# A minibinder interface on a DUF6980 domain

The starting design, a 94-residue minibinder, lays its second and third helices against a target helix and runs the loop between them along a target strand. The target is a DUF6980 domain-containing protein from Frankineae bacterium MT45.

Target sequence: MSDEPPHMCEGMARALADLDVPVLYFDRFREYSIRVEDGGSASLAIEYCPFCGIELPSSLRVQWFDRLDQLGLEPESSALPLDLRTGAWWRRPPEPSGR

Starting design: NNYYDKEVDPEDLKFYLELIKRVFREHGVEVDDKSIIKLARRLAFYFENLPYSYSLSYELIEFFLEKAGVPEEKIDEVADILNEALIEYIRRKR

Modelled complex:
Amino acid sequence: MSDEPPHMCEGMARALADLDVPVLYFDRFREYSIRVEDGGSASLAIEYCPFCGIELPSSLRVQWFDRLDQLGLEPESSALPLDLRTGAWWRRPPEPSGR
Amino acid sequence: NNYYDKEVDPEDLKFYLELIKRVFREHGVEVDDKSIIKLARRLAFYFENLPYSYSLSYELIEFFLEKAGVPEEKIDEVADILNEALIEYIRRKR
Repeated sequence: MSDEPPHMCEGMARALADLDVPVLYFDRFREYSIRVEDGGSASLAIEYCPFCGIELPSSLRVQWFDRLDQLGLEPESSALPLDLRTGAWWRRPPEPSGR
Repeated sequence: NNYYDKEVDPEDLKFYLELIKRVFREHGVEVDDKSIIKLARRLAFYFENLPYSYSLSYELIEFFLEKAGVPEEKIDEVADILNEALIEYIRRKR
């Protein structure tokens, strides 16, 4: 039901809710990062929570593109399954092929 | 904010294609045109249609080069050159 980040200590929750704090979470890739304030959209992925110190779940960006290869799809494809447009794809087991 | 609906800018795709072809030629990398086009589309999607990560861009480019058929012994050098050029290009567009 909820698409909340897998790690949400009090510090992280406050930071993600505060537009003035440049901590980001991208649910499609299960990725925590720090925004780079260079006028663009770049970020720096983080491996540990800066507030409570635990190791964060790793980013799934490479796995997302690997999944596209397995499906024979390009990222801009109109046939991209809805699950791959959100974090649903990593919250669920892969679907069986063709059956 | 639905980045998935944004089309790839043709000027960006042209830049990526030209960059990839030049770097591959200069380093003796021979892969078919279909693989070069796929690589360019992946770079365009990653750098233009999503918030991207400087700390992850090198790893992703290495993954893309491996899947495009670039020989293992050339991946590190080519990825470094592409990563630097792509980050510079993206920063100039801000």

Binder F45, L60, F63 and F64 surround target F65, bordered by salt bridges to target D66, D69 and E76, while the central loop hydrogen-bonds to target S43 and A45. All structures and binding changes here are computed by a model rather than measured. Each trial makes replacements in the parent sequence, the best binder so far, which stays the same unless stated otherwise.

## The central loop and its flanking helices

Trial 1 changes D to M at position 5, which has no stable contact, and Y to W at position 52, which touches target A42 and hydrogen-bonds to S43. Predicted binding to the target is impaired. No reliable pose emerges, so contacts cannot explain the loss.

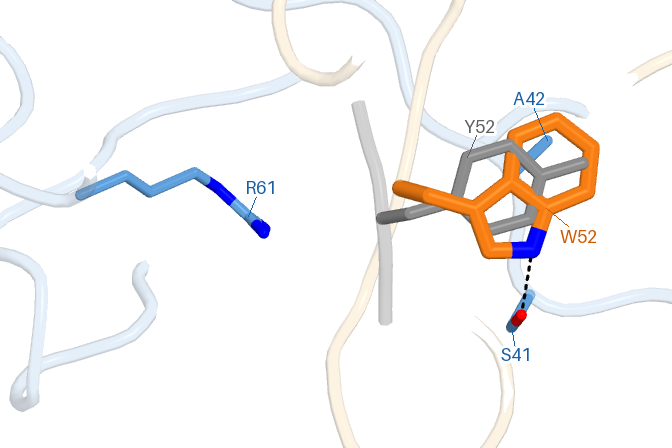
Y to W at position 52, with the old side chain gray, the new one orange, and target S41, A42 and R61 blue. These views use one predicted model apiece and draw its polar contacts as dashes; the discussion ignores those that don't recur across predictions.

Trial 2 changes L to F at position 50 and F to Q at position 64, which rest on target F29 and F65 respectively. All told, the variant is predicted to bind far more weakly. Its placement is uncertain, but polar glutamine may suit the hydrophobic cluster poorly.

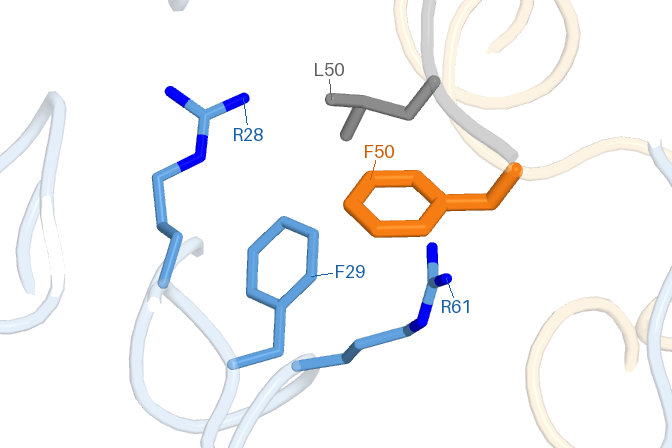
L to F at position 50, overlaid on the parent pose, with target R28, F29 and R61.

Trial 3 changes R to K at position 41, salt-bridged to target E76, and F to Y at position 45, against target W64, F65 and P75. Modelled binding probably persists about unchanged. Lysine loses the bridge, tyrosine keeps only target P75, and binder E59 and R91 disengage. Why these losses cost so little is unclear.

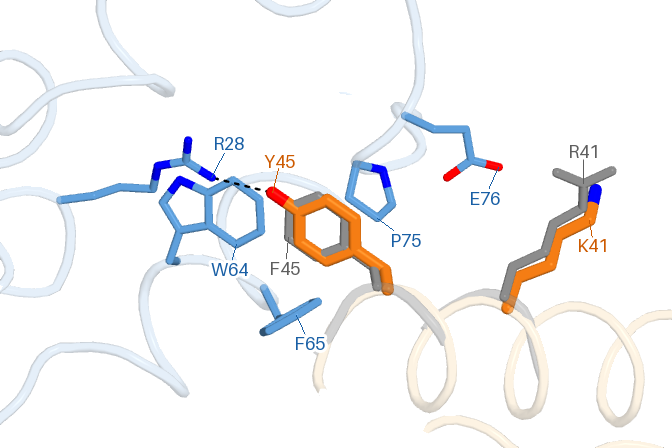
R to K at position 41 and F to Y at position 45, with target W64, F65, P75 and E76.

Trial 4 changes Y to N at position 46, against target R61, and Y to W at position 52, beside target A42 and S43. The pair is predicted to be highly beneficial for binding, and this variant becomes the parent sequence. Asparagine hydrogen-bonds to target R61 and touches F65, while tryptophan keeps the earlier contacts and adds a backbone bond to target S41. Binder Y4 gains target F26 and binder R42 gains target F65, although binder E59 and R91 lose their contacts. A smaller polar residue at position 46 may let the helices settle together, but neither replacement is tested alone.

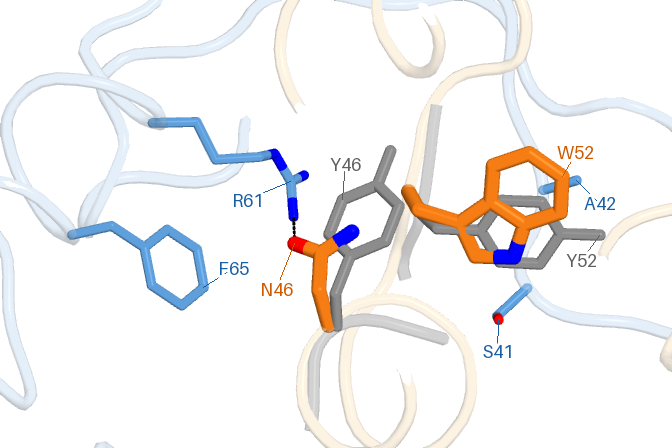
Y to N at position 46 and Y to W at position 52, with target S41, A42, R61 and F65.

## The N-terminal arm and the interface rim

Trial 5 changes Y to E at position 4, on target F26, and N to Y at position 46, on target R61 and F65. The resulting binder is expected to engage the target far less tightly than the parent sequence. Glutamate finds no stable partner, and tyrosine bonds to target R61 but misses F65. Since the hydrogen bond survives, lost packing is the likelier cause.

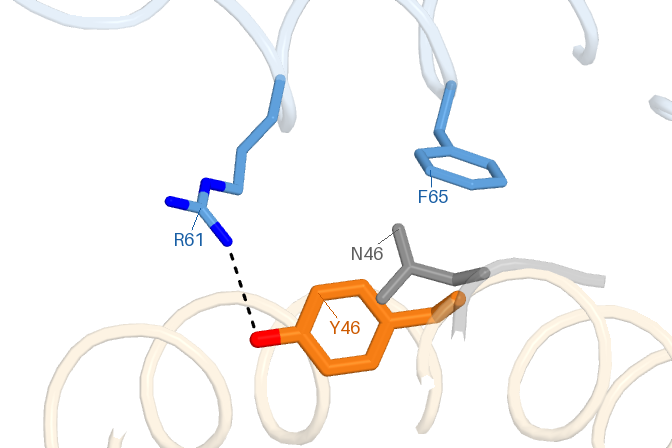
N to Y at position 46, with target R61 and F65.

Trial 6 changes D to E at position 5, which now bridges target R28 and R85, and L to Y at position 56, on target E31 and A45. According to the prediction, the binder becomes worse at holding the target. Tyrosine adds a hydrogen bond to target E31 and contact with R61, but glutamate keeps only target R28, and binder Y4 and L60 lose packing. These losses may outweigh the gains.

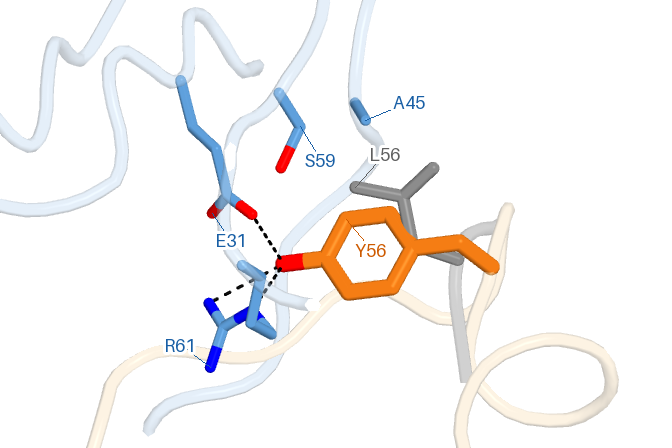
L to Y at position 56, with target E31, A45, S59 and R61.

Trial 7 changes K to Y at position 38, paired with target D69, and P to L at position 51, which touches target F26 and bonds through its backbone to R61. Computed binding is severely impaired. The model settles on no clear pose; lost charge or a looser loop could be responsible.

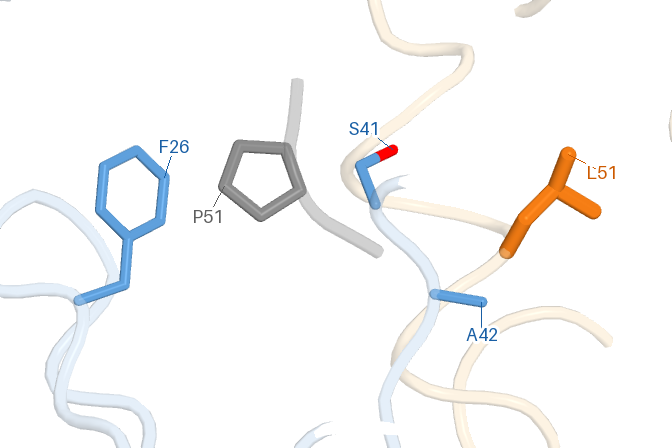
P to L at position 51, overlaid on the parent pose, with target F26, S41 and A42.

Trial 8 changes F to L at position 64, on target F65, and K to T at position 67, bridged to target D66. Overall, the variant is predicted to bind much more weakly. The binder shifts, leaving leucine grazing target A17 and threonine unpartnered. The ring and charge together may anchor the third helix.

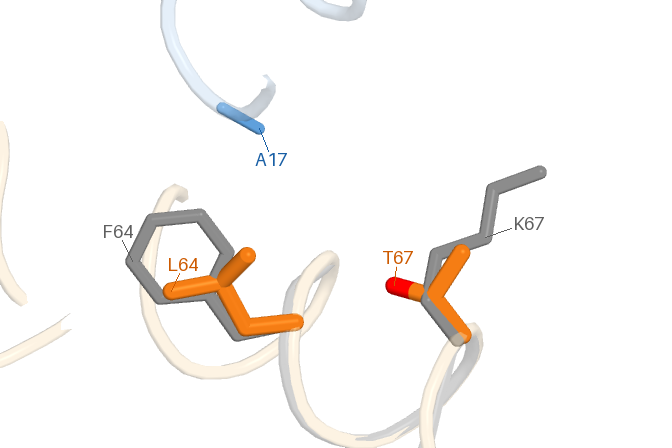
F to L at position 64 and K to T at position 67, with target A17 and the parent overlaid on the new pose.

Trial 9 changes Y to V at position 4, on target F26, and Y to L at position 16, a first-helix site without stable target contact. Modelled binding probably deteriorates sharply. Neither new residue holds the target, and binder D5, R42 and F45 lose contacts. Valine may be too short to secure the arm, although leucine could instead disturb the fold.

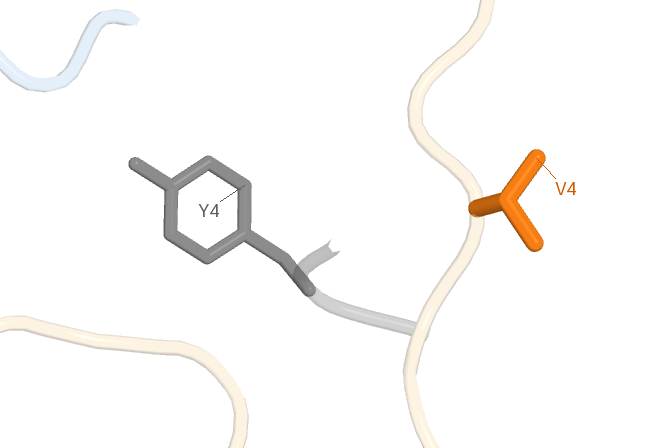
Y to V at position 4, with the parent overlaid on the new pose and no target residue near enough to draw.

## The second helix and the turn into the loop

Trial 10 changes K to I at position 38, bridged to target D69, and N to G at position 46, on target R61 and F65. Relative to the parent sequence, this is predicted to be highly detrimental. Neither new residue keeps a stable contact, presumably because isoleucine lacks the charge and glycine the side chain. Glycine may also loosen the helix.

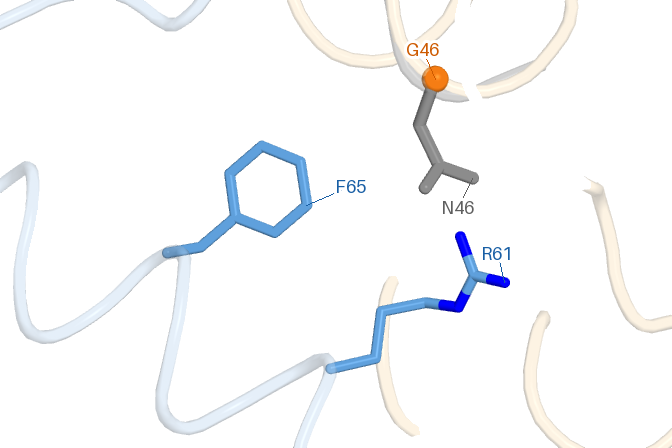
N to G at position 46, with target R61 and F65.

Trial 11 changes K to H at position 38, partner of target D69, and L to H at position 50, on target F29. This binder is expected to engage the target much less tightly. In a shifted pose, binder H50 keeps target F29 and bonds to R61, while binder H38 only brushes target D69 and E74. Mostly uncharged, histidine is probably a poor substitute for lysine.

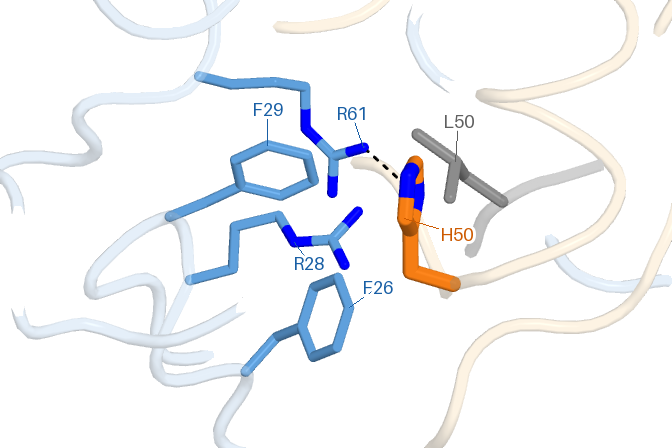
L to H at position 50, with target F26, R28, F29 and R61.

Trial 12 changes L to I at position 50, on target F29, and P to L at position 51, on target F26 and R61. The prediction makes this binder far worse at holding the target. No dependable pose results, though altered branching and the loss of proline's rigidity could reshape the turn.

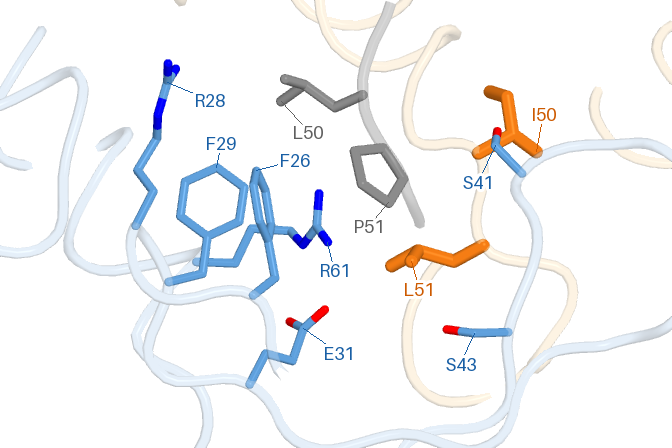
L to I at position 50 and P to L at position 51, overlaid on the parent pose, with target F26, F29 and R61.

Trial 13 changes R to D at position 41, bridged to target E76, and R to Y at position 42, which contacts target F65 and bridges D69. Predicted binding is greatly impaired. The geometry is unresolved, but exchanging two positive charges for a negative one plausibly repels this acidic patch.

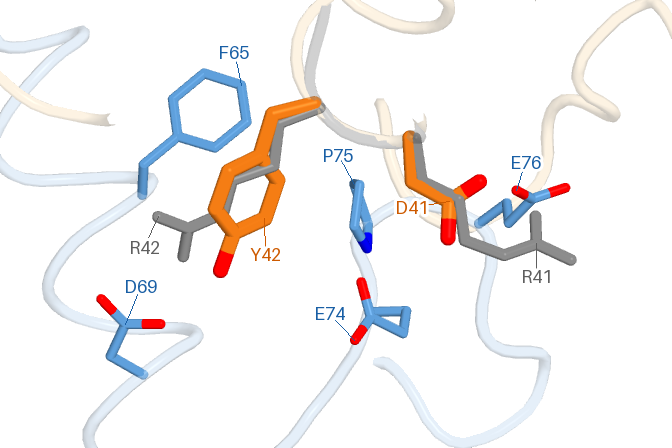
R to D at position 41 and R to Y at position 42, overlaid on the parent pose, with target F65, D69 and E76.

## The hydrophobic cluster and the chain ends

Trial 14 changes F to V at position 64, on target F65, and R to E at position 94, which grazes target G40. All told, the variant is computed to bind far more weakly. Its pose is uncertain; valine may leave a gap beside target F65.

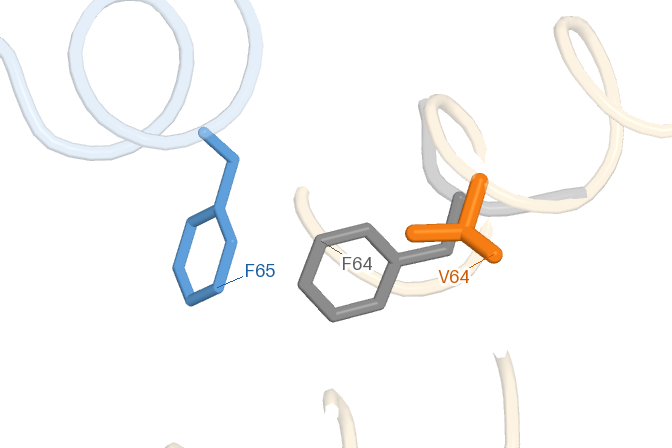
F to V at position 64, overlaid on the parent pose, with target F65.

Trial 15 changes W to Y at position 52, along target S41, A42 and S43, and F to I at position 64, on target F65. Predicted binding probably deteriorates greatly, and no trustworthy pose emerges. Because the starting design docks with tyrosine at position 52, suspicion falls on isoleucine, without proof.

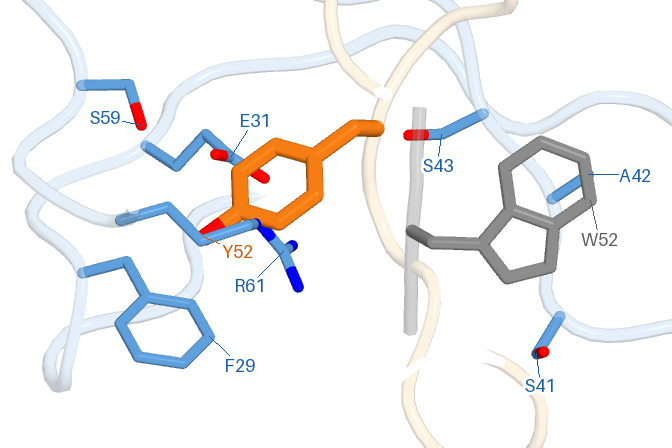
W to Y at position 52, overlaid on the parent pose, with target S41, A42 and S43.

Trial 16 changes R to Y at position 41, paired with target E76, and P to I at position 51, on target F26 and R61. The pair is expected to be strongly detrimental to binding. The model cannot place the binder reliably, leaving lost charge and altered loop shape as possible causes.

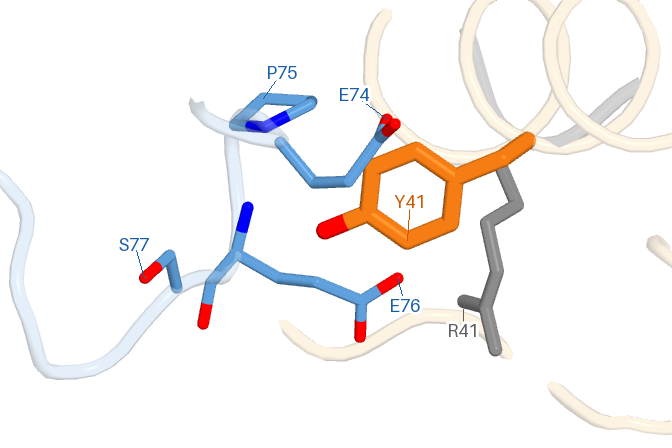
R to Y at position 41, overlaid on the parent pose, with target E74, P75 and E76.

Trial 17 changes F to L at position 45, on target W64, P75 and E76, and F to W at position 63, on target V62, F65 and D66. The modelled binder engages the target far less tightly than the parent sequence. Its contacts are unresolved, but leucine may underfill one site while tryptophan crowds the other.

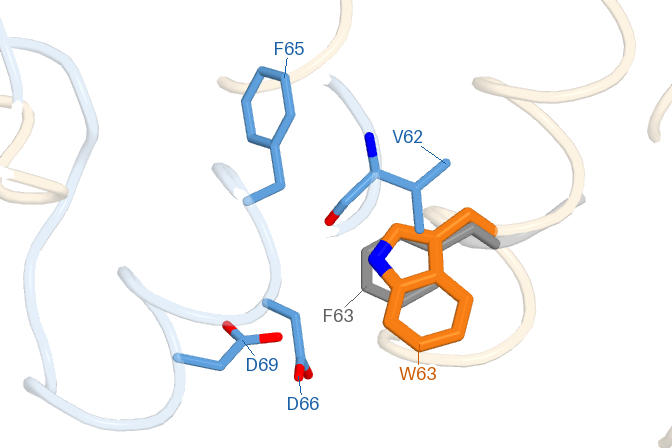
F to W at position 63, overlaid on the parent pose, with target V62, F65 and D66.

Trial 18 changes N to F at position 46, on target R61 and F65, and L to Y at position 60, on target R61, V62 and F65. According to the prediction, the binder becomes much worse at holding the target. No clear pose appears; two added rings may overcrowd this part of the interface.

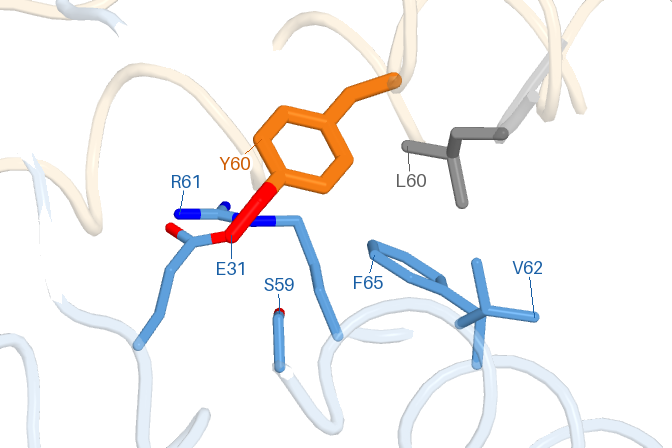
L to Y at position 60, with target R61, V62 and F65.

Trial 19 changes Y to D at position 3, which lacks a stable contact, and R to Q at position 94, which skims target G40. Predicted binding is improved, and both replacements are carried forward. Aspartate has no lasting partner, while glutamine settles against target G40. That packing may help, as may a negative charge in the arm near target R28 and R85, but the two effects are not separated.

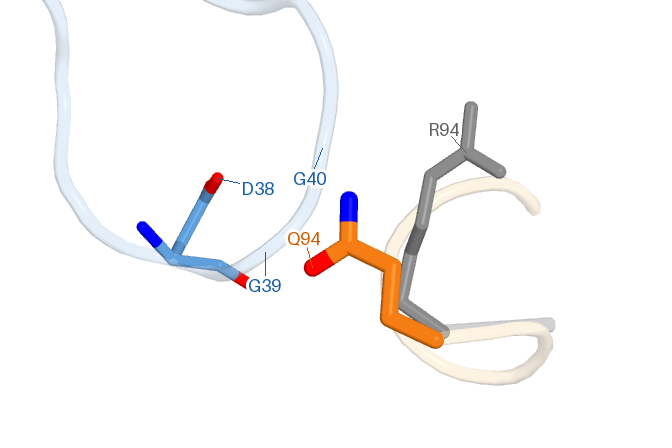
R to Q at position 94, with target D38, G39 and G40.

## The interface as a whole

The best design comes from trial 19 and is predicted to bind far better than the start. It carries Y to D at position 3, Y to N at position 46, Y to W at position 52 and R to Q at position 94.

Final design: NNDYDKEVDPEDLKFYLELIKRVFREHGVEVDDKSIIKLARRLAFNFENLPWSYSLSYELIEFFLEKAGVPEEKIDEVADILNEALIEYIRRKQ

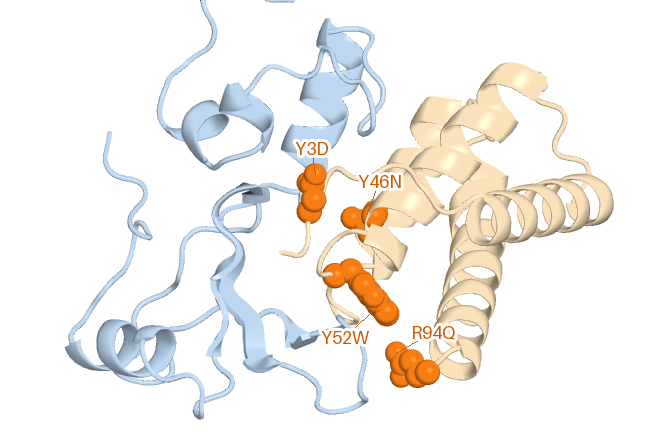
The final complex, with the target pale blue, the binder pale orange and the changed side chains as orange spheres.

Because every trial pairs replacements, preferences at single positions remain inferences. The predictions favor a hydrophobic cluster of binder F45, L60, F63 and F64 over the target helix bearing F65, with small, polar binder N46 reaching target R61 and F65. Around it they favor positive side chains: binder K38 and R42 for target D69, binder R41 for target E76, and binder K67 for target D66.

In the loop, they favor binder L50 and P51 against target F29 and F26, followed by aromatic W52 and Y54, whose backbones pair with target S43. Toward the ends, they favor aromatic binder Y4 on target F26, acidic binder D5 between target R28 and R85, and neutral binder Q94 on target G40. They disfavor variants that remove the ring at position 64, the proline at 51 or the basic rim, or that put glycine or a bulky ring at position 46.